The target was the ribonuclease P protein component from Thermodesulfobacteriaceae.

Target sequence: MSSLKKEGLSSKERLTLNKDFKRVFKEGKKIWVGRHLLIIYCPNQLGLRRLGLVVSGKIGKAVERNKVKRLLRELFRKNKELFPEGVDLIMIPHPNLKNLSYGELLELVRKNLSSGRNRNLNAEKTFA

Starting nanobody, numbered sequentially along the chain: QVQLVESGGGLVQAGGSLRLSCAASGSISSKHTMGWYRQAPGKQRELVAAIYSDGGTNYADSVKGRFTISRDNAKNTVYLQMNSLKPGDTAVYYCNLAEGRRWTVLSYWGQGTQVTVSS

Predicted structure:
Amino acid sequence: MSSLKKEGLSSKERLTLNKDFKRVFKEGKKIWVGRHLLIIYCPNQLGLRRLGLVVSGKIGKAVERNKVKRLLRELFRKNKELFPEGVDLIMIPHPNLKNLSYGELLELVRKNLSSGRNRNLNAEKTFA
Amino acid sequence: QVQLVESGGGLVQAGGSLRLSCAASGSISSKHTMGWYRQAPGKQRELVAAIYSDGGTNYADSVKGRFTISRDNAKNTVYLQMNSLKPGDTAVYYCNLAEGRRWTVLSYWGQGTQVTVSS
Repeated sequence: MSSLKKEGLSSKERLTLNKDFKRVFKEGKKIWVGRHLLIIYCPNQLGLRRLGLVVSGKIGKAVERNKVKRLLRELFRKNKELFPEGVDLIMIPHPNLKNLSYGELLELVRKNLSSGRNRNLNAEKTFA
Repeated sequence: QVQLVESGGGLVQAGGSLRLSCAASGSISSKHTMGWYRQAPGKQRELVAAIYSDGGTNYADSVKGRFTISRDNAKNTVYLQMNSLKPGDTAVYYCNLAEGRRWTVLSYWGQGTQVTVSS
């Protein structure tokens, strides 16, 4: 059994390199969560989810931007099963996201995303 | 759908070279990723190398400087040039193609090709 935290956000789960952000922006699929959040994602061939955040100055001052970043990281780390495995994801909040509680954001995510999420990232064929 | 056909495996002496090919056919998205994985008996599969639609690459530390992944987009074929082969590179090598869909990823695997490196 893995010792990884179910709700943790390890360094392996963070998108940090500029080349990786550029790839996701260029080639990723886009999905909107209401009018509050844009998620861009693409396969990474790593077998794990990696999260990057792009929070613009339009959100507000540093305190407000950091609040939004914490909210999005919490959403991801507490609800990893809602996101496809083996993808790099970039989350880009609209300024109006700062007006949502965690519970409101989570409810919007669940309503706007398939409950089945990615059932089978590797299901077409399986390693022995 | 998508079919992947690997070729180029075989028996080679340590220090030798092999070139693996993986030809993809079917209804393939223009924005997909491909990768080579390997699995030795009794071990878990591991990523060897990946190549992305933008030409970027990623390599396992154990093969950096010895293996090179490349792609011919016109033929939808990915290659793995394997130089300075070691007995520890002995495994079944699998090709993978992955493409994003609406809130999901489709992933396809080949049947694998055996690479055996004798000492």

All structures and outcomes described here were predicted by computation, not measured, and real binding may differ.

The first design, Y52N+G100Q, was predicted to weaken binding greatly relative to the starting nanobody. In the binder's CDR2, Y52 had rested against target R23 and N44 and hydrogen-bonded to the N44 backbone, while G100 in CDR3 had only grazed target K29 and P43. The mutant could not be placed reliably on the target, and the cost of removing the ring could not be separated from that of adding a polar side chain.

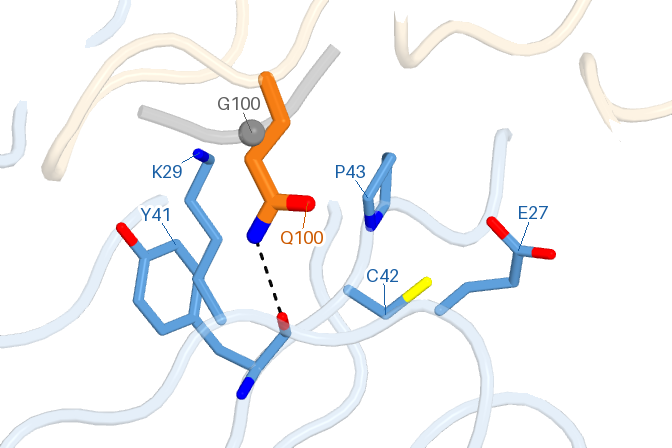
G100Q is shown with the old side chain in gray, the new one in orange, and target E27, K29, Y41, C42 and P43 in blue. Only one of the repeated predictions is pictured each time, with dashes for its possible hydrogen bonds; the description keeps to bonds found in a majority of the models.

A50L+S53I, also made on the starting nanobody, was predicted to weaken binding sharply. In CDR2, A50 had sat against target Q45, and S53 had just reached target E27. No dependable complex emerged. Isoleucine may be a poor replacement for a hydroxyl group beside a carboxylate, but either mutation could have been responsible.

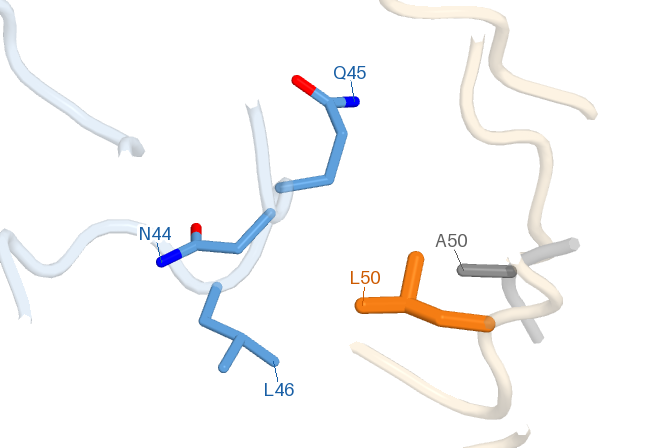
A50L is shown beside target N44, Q45 and L46.

For Y52F+N96I, the prediction was much weaker binding. Phenylalanine kept the ring at binder position 52 but had no hydroxyl to offer the backbone of target N44. Likewise, isoleucine could not reproduce the hydrogen bond from N96, at the base of CDR3, to target Q45. Losing one or both polar groups may explain why no clear binding mode was found.

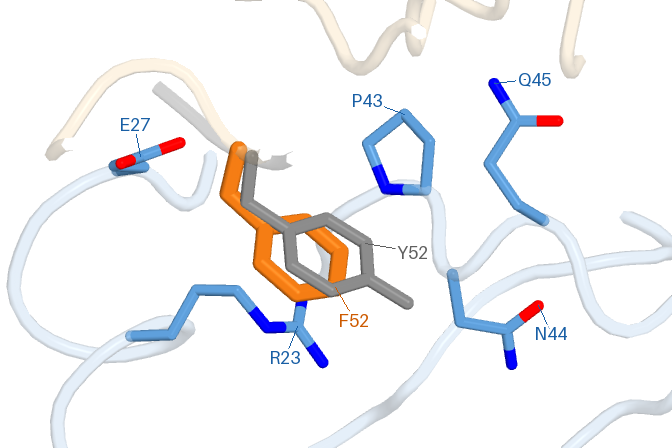
Y52F appears with target R23, E27, P43, N44 and Q45.

The CDR3 mutation E99R was predicted to strengthen binding. Both glutamate and arginine merely brushed target P43, so direct contacts did not explain the benefit of reversing the charge. Elsewhere, binder W103 gained hydrogen bonds to the backbones of target S114 and R117, and binder N58 met target L46, although binder K31 left target E27. This design became the current lead.

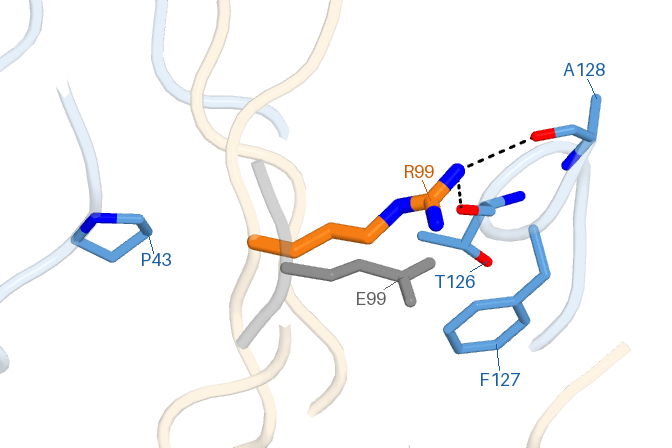
E99R is drawn with target P43, T126, F127 and A128.

Adding T33I+N96D to the current lead was predicted to weaken binding severely. Binder T33 in CDR1 and N96 had both hydrogen-bonded to Q45, in a target loop. Isoleucine removed a hydroxyl, and aspartate replaced a neutral amide with a charged group that cannot donate a hydrogen bond. The mutant's placement was uncertain, plausibly because this polar network was disturbed.

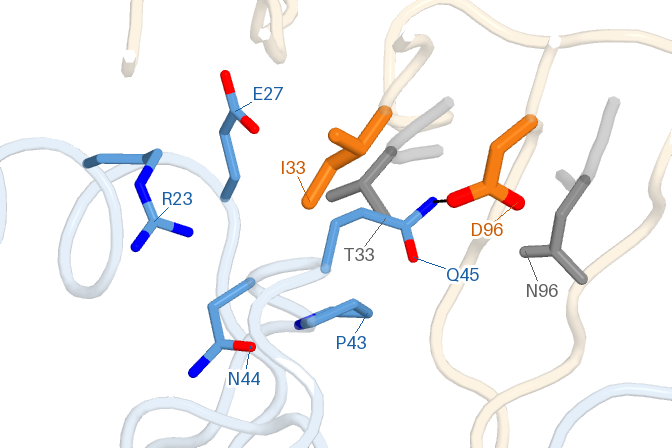
T33I+N96D is shown with target R23, E27, P43, N44 and Q45.

A large loss of binding was predicted for T33M+V105Y+S107N. Methionine removed the hydroxyl of binder T33 beside target Q45. In CDR3, V105 had touched target P43 and paired its backbone with target R117 and R119, while S107 had paired with target R119 and L121. Side chains can affect such strand-like pairing through their shape, but with three mutations and no trustworthy complex, the cause remained open.

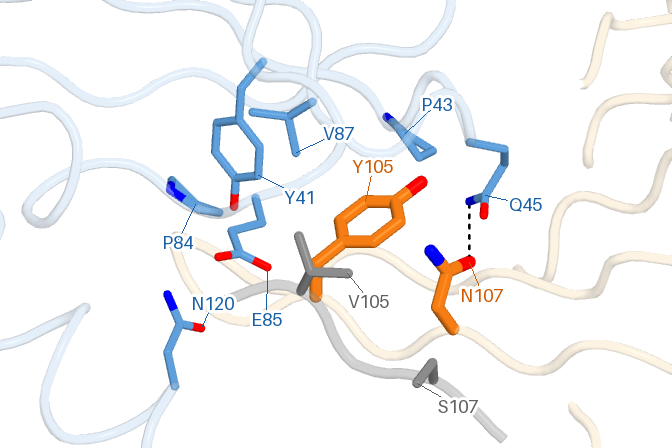
V105Y+S107N appears among target Y41, P43, Q45, P84, E85, V87 and N120.

Y52H+R99Q+G100I was predicted to strengthen binding. Where binder G100 had made only glancing contact, I100 lay against target K29, Y41, C42 and P43. Binder H52 still met target R23 but gave up N44, and binder Q99 stayed at the fringe of target P43. Among other changes, binder K31 and D54 engaged target E27, and binder R101 lost its hydrogen bond to target Y41. Covering a largely nonpolar patch with isoleucine was a plausible source of the gain, though no mutation was isolated. All three were carried into the current lead.

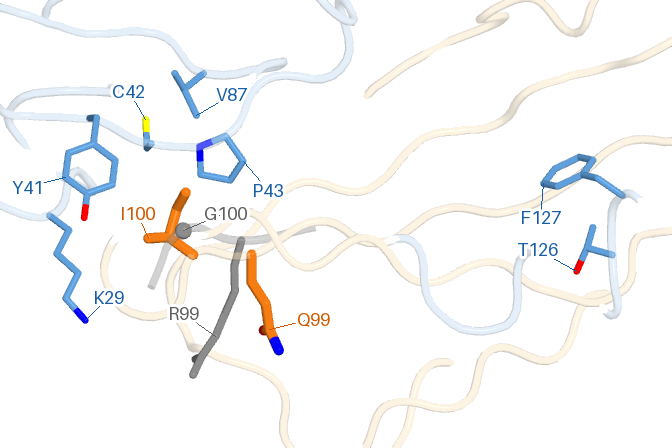
R99Q+G100I is shown with target residues including K29, Y41, C42 and P43.

With D54Y+R102I, binding was predicted to weaken. Binder Y54 kept the contacts that aspartate had made with target R23 and E27. It removed a negative charge near E27, but perhaps also an attraction to R23. In CDR3, I102 lost the backbone hydrogen bond that R102 had made to target Y41. New packing elsewhere apparently did not compensate.

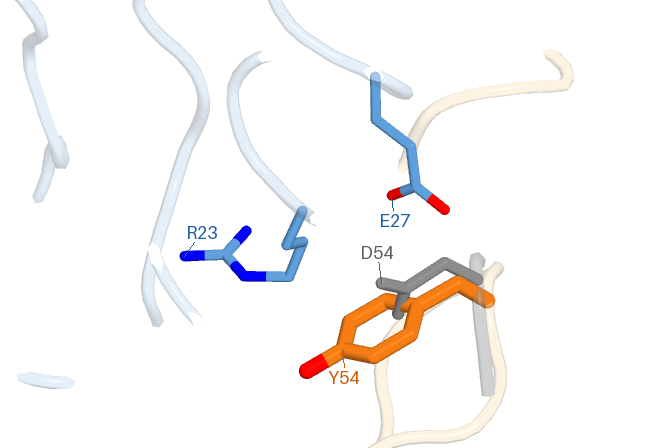
D54Y is drawn beside target R23 and E27.

Y108N, at the end of CDR3, was predicted to weaken binding greatly. The tyrosine had leaned on target L121, whereas the smaller, polar asparagine found no lasting partner. The binder shifted, its W103 lost hydrogen bonds to target S114 and R117, and its T104 left target R117. This suggested that the ring's hydrophobic contact helped hold the wider loop in position.

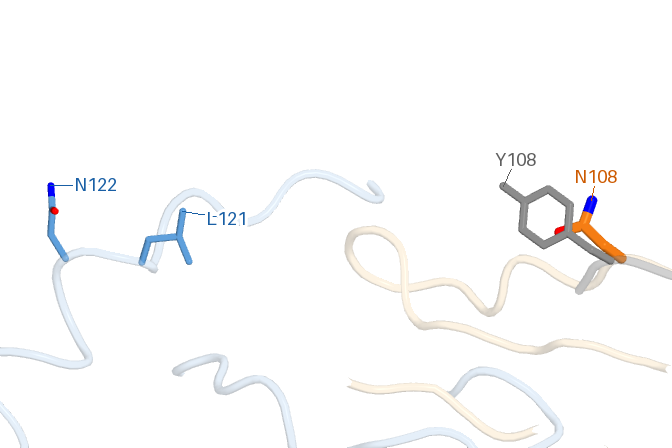
Y108N is shown next to target L121 and N122.

Weaker binding was predicted for the CDR3 pair A98L+L106V. L98 made fuller contact with target P43 and Q45 than alanine had, but the shorter V106 lost target R119 while keeping L121. Binder W103 also lost its backbone pairing with target R117. A looser hold on this target strand may have outweighed the added packing.

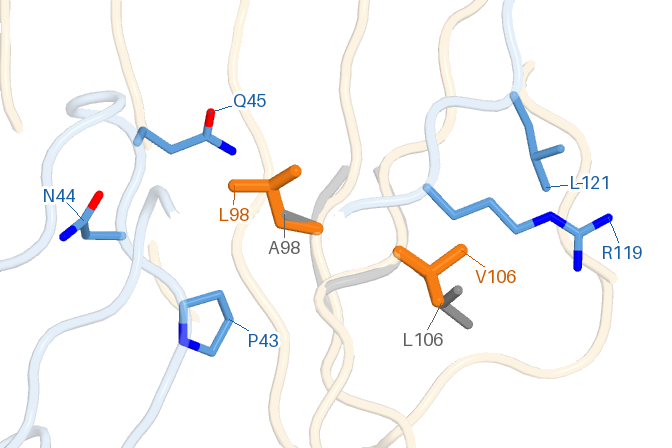
A98L+L106V appears with target P43, N44, Q45, R119 and L121.

M34Y in CDR1 was predicted to leave binding essentially unchanged. Methionine and tyrosine alike scarcely reached target Q45, suggesting that this side chain contributed little to the interface. Binder H52 picked up contact with target N44 to no clear advantage, and the mutation was not kept.

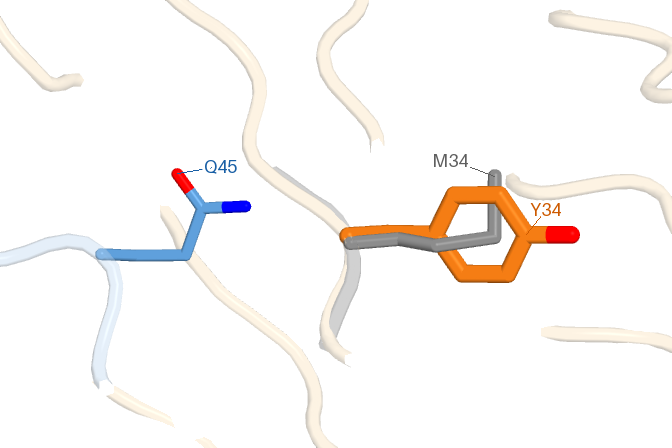
M34Y is shown with target Q45.

A50W made little difference to predicted binding. Tryptophan preserved the CDR2 contact with target Q45 and extended to L46, while binder Y37 gained a hydrogen bond to the target Q45 backbone. The position evidently had room for a large side chain, so bulk alone was an unlikely explanation for the A50L+S53I result. The current lead retained alanine.

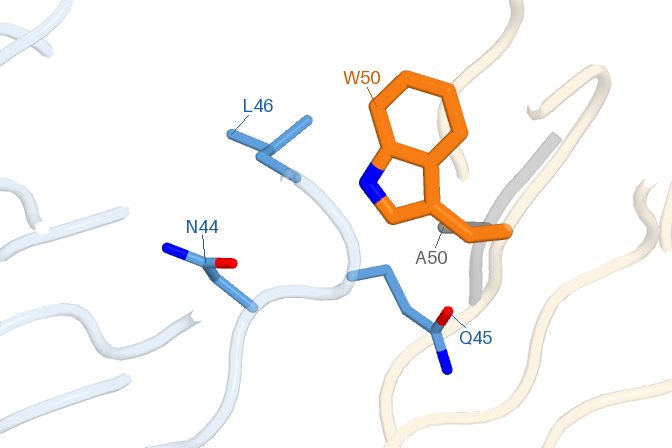
A50W is drawn with target N44, Q45 and L46.

N96R+W103Y was predicted to weaken binding drastically. Binder W103 had nestled among target Y41, L82, F83, P84, L113 and G116, with hydrogen bonds to the backbones of L82, S114 and R117. Tyrosine offered a smaller ring and a differently placed donor, while arginine at binder position 96 may have been too long to preserve the bond to target Q45. No reliable complex was available to distinguish these explanations.

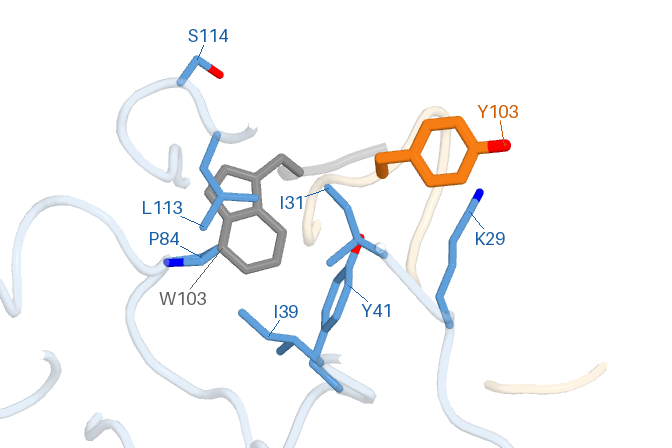
W103Y is overlaid on the earlier design's pose, with target K29, I31, I39, Y41, P84, L113 and S114.

Predicted binding held about steady with I100L. In CDR3, leucine covered target K29, Y41 and P43 as isoleucine had, though it missed C42. The patch seemed to accept an aliphatic side chain of this size with either branching pattern. Isoleucine remained in the current lead.

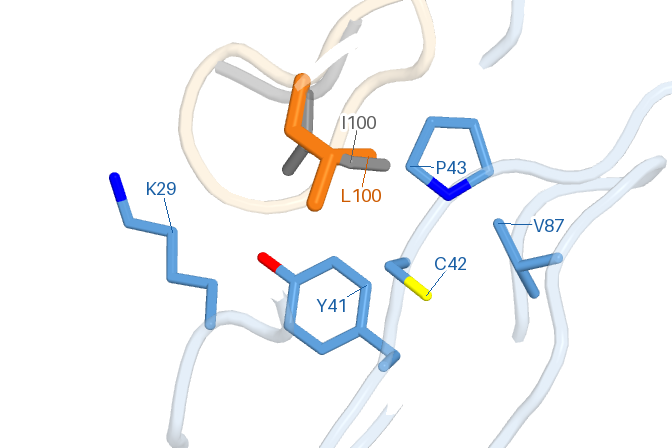
I100L is shown among target K29, Y41, C42, P43 and V87.

V105A was predicted to weaken binding. Alanine maintained the CDR3 backbone hydrogen bonds to target R117 and R119 but no longer reached target P84, and binder W109 lost its bond to target N120. Valine therefore appeared to contribute beyond backbone pairing, through nonpolar contact and perhaps its preference for an extended conformation.

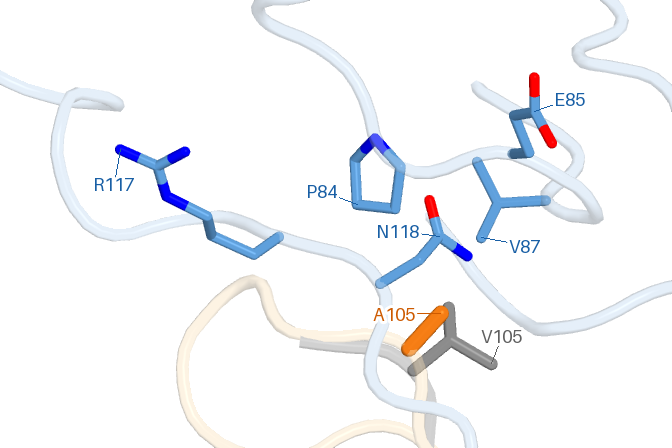
V105A appears with target P84, E85, V87, R117 and N118.

For G35K+L106G, binding was predicted to weaken steeply. Lysine introduced a long, charged side chain in CDR1, where G35 had lightly touched target Q45. Glycine removed the CDR3 side chain that had covered target R119 and L121, and probably made the loop more flexible. Either change might explain the absence of a well-defined complex.

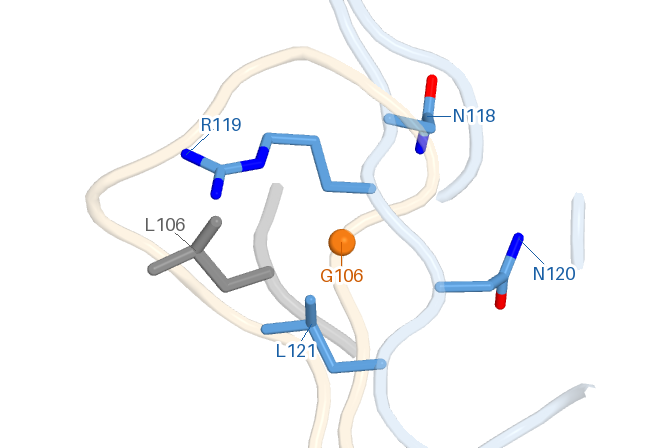
L106G is overlaid on the earlier design's pose, beside target N118, R119, N120 and L121.

The design W103R+S107G was predicted to weaken binding. Binder R103 left the tryptophan's mostly hydrophobic site, touching target I31 and hydrogen-bonding to Y41, N112 and S115. The binder moved, and its G107 bonded to target E124 and T126 in place of R119 and L121. A charged residue in the aromatic site, a more flexible backbone, or both may have let CDR3 slip out of register.

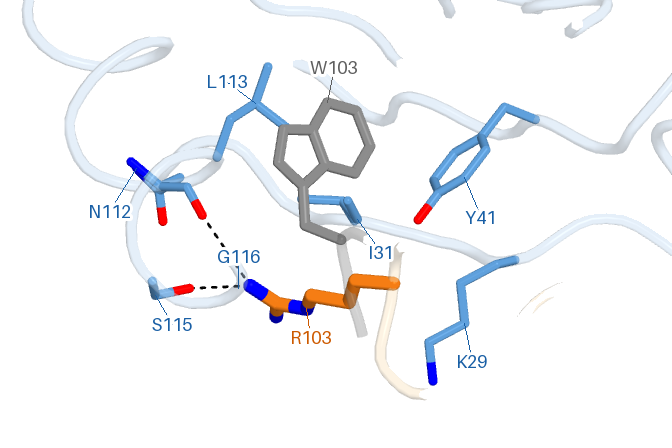
W103R is drawn with target residues including I31, Y41, N112, L113 and S115.

K31P+M34F, both in CDR1, was predicted to strengthen binding. Binder K31 had rested against target E27, and proline kept that contact while adding target K29, C42 and P43. Binder F34, like methionine and tyrosine before it, hardly met target Q45. The compact proline ring was thus the likelier contributor, although it was not tested alone. Both mutations were kept.

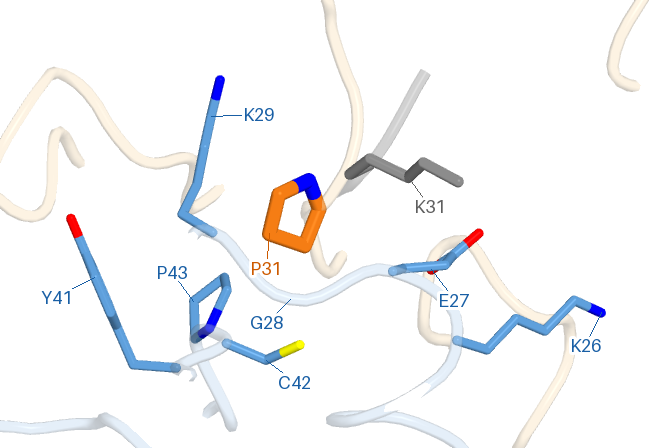
K31P is shown with target residues including E27, K29, C42 and P43.

The best design overall carried K31P+M34F+Y52H+E99Q+G100I and was predicted to bind far more strongly than the starting nanobody.

Final sequence: QVQLVESGGGLVQAGGSLRLSCAASGSISSPHTFGWYRQAPGKQRELVAAIHSDGGTNYADSVKGRFTISRDNAKNTVYLQMNSLKPGDTAVYYCNLAQIRRWTVLSYWGQGTQVTVSS

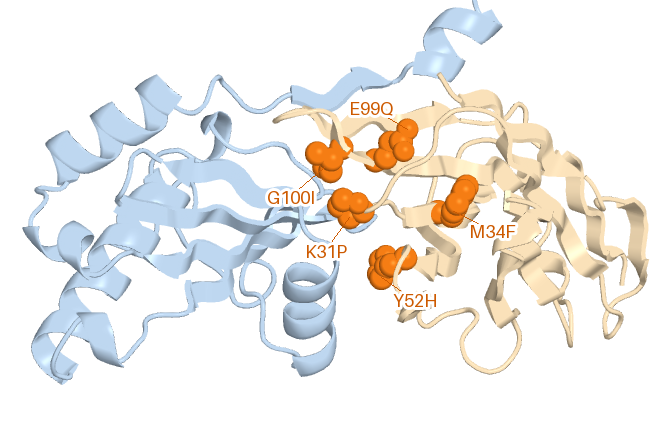
The whole final complex is shown with the target in pale blue, the binder in pale orange, and side chains that differ from the start as orange spheres.

Taken together, the predictions favored a binder whose CDR3 ran alongside target R117 to L121, pairing through the backbone at binder positions 103, 105 and 107. Hydrophobic side chains supported this arrangement: binder W103 among target Y41, F83, P84 and L113, binder V105 on target P84, and binder L106 and Y108 on target L121. Single mutations supported valine at 105 and tyrosine at 108, whereas the case for W103 and L106 rested on contacts and combined mutations.

Around target P43 and Q45, the favored designs placed isoleucine or leucine at binder position 100 and, in the best case, proline at 31. They kept the polar binder residues T33, Y37 and N96 around target Q45, and a ring at binder position 52 against target R23. Binder positions 34, 50 and 99 tolerated some variety. The predictions argued against trimming the hydrophobic CDR3 side chains or making them polar and, with less certainty about individual mutations, against replacing binder T33 or N96.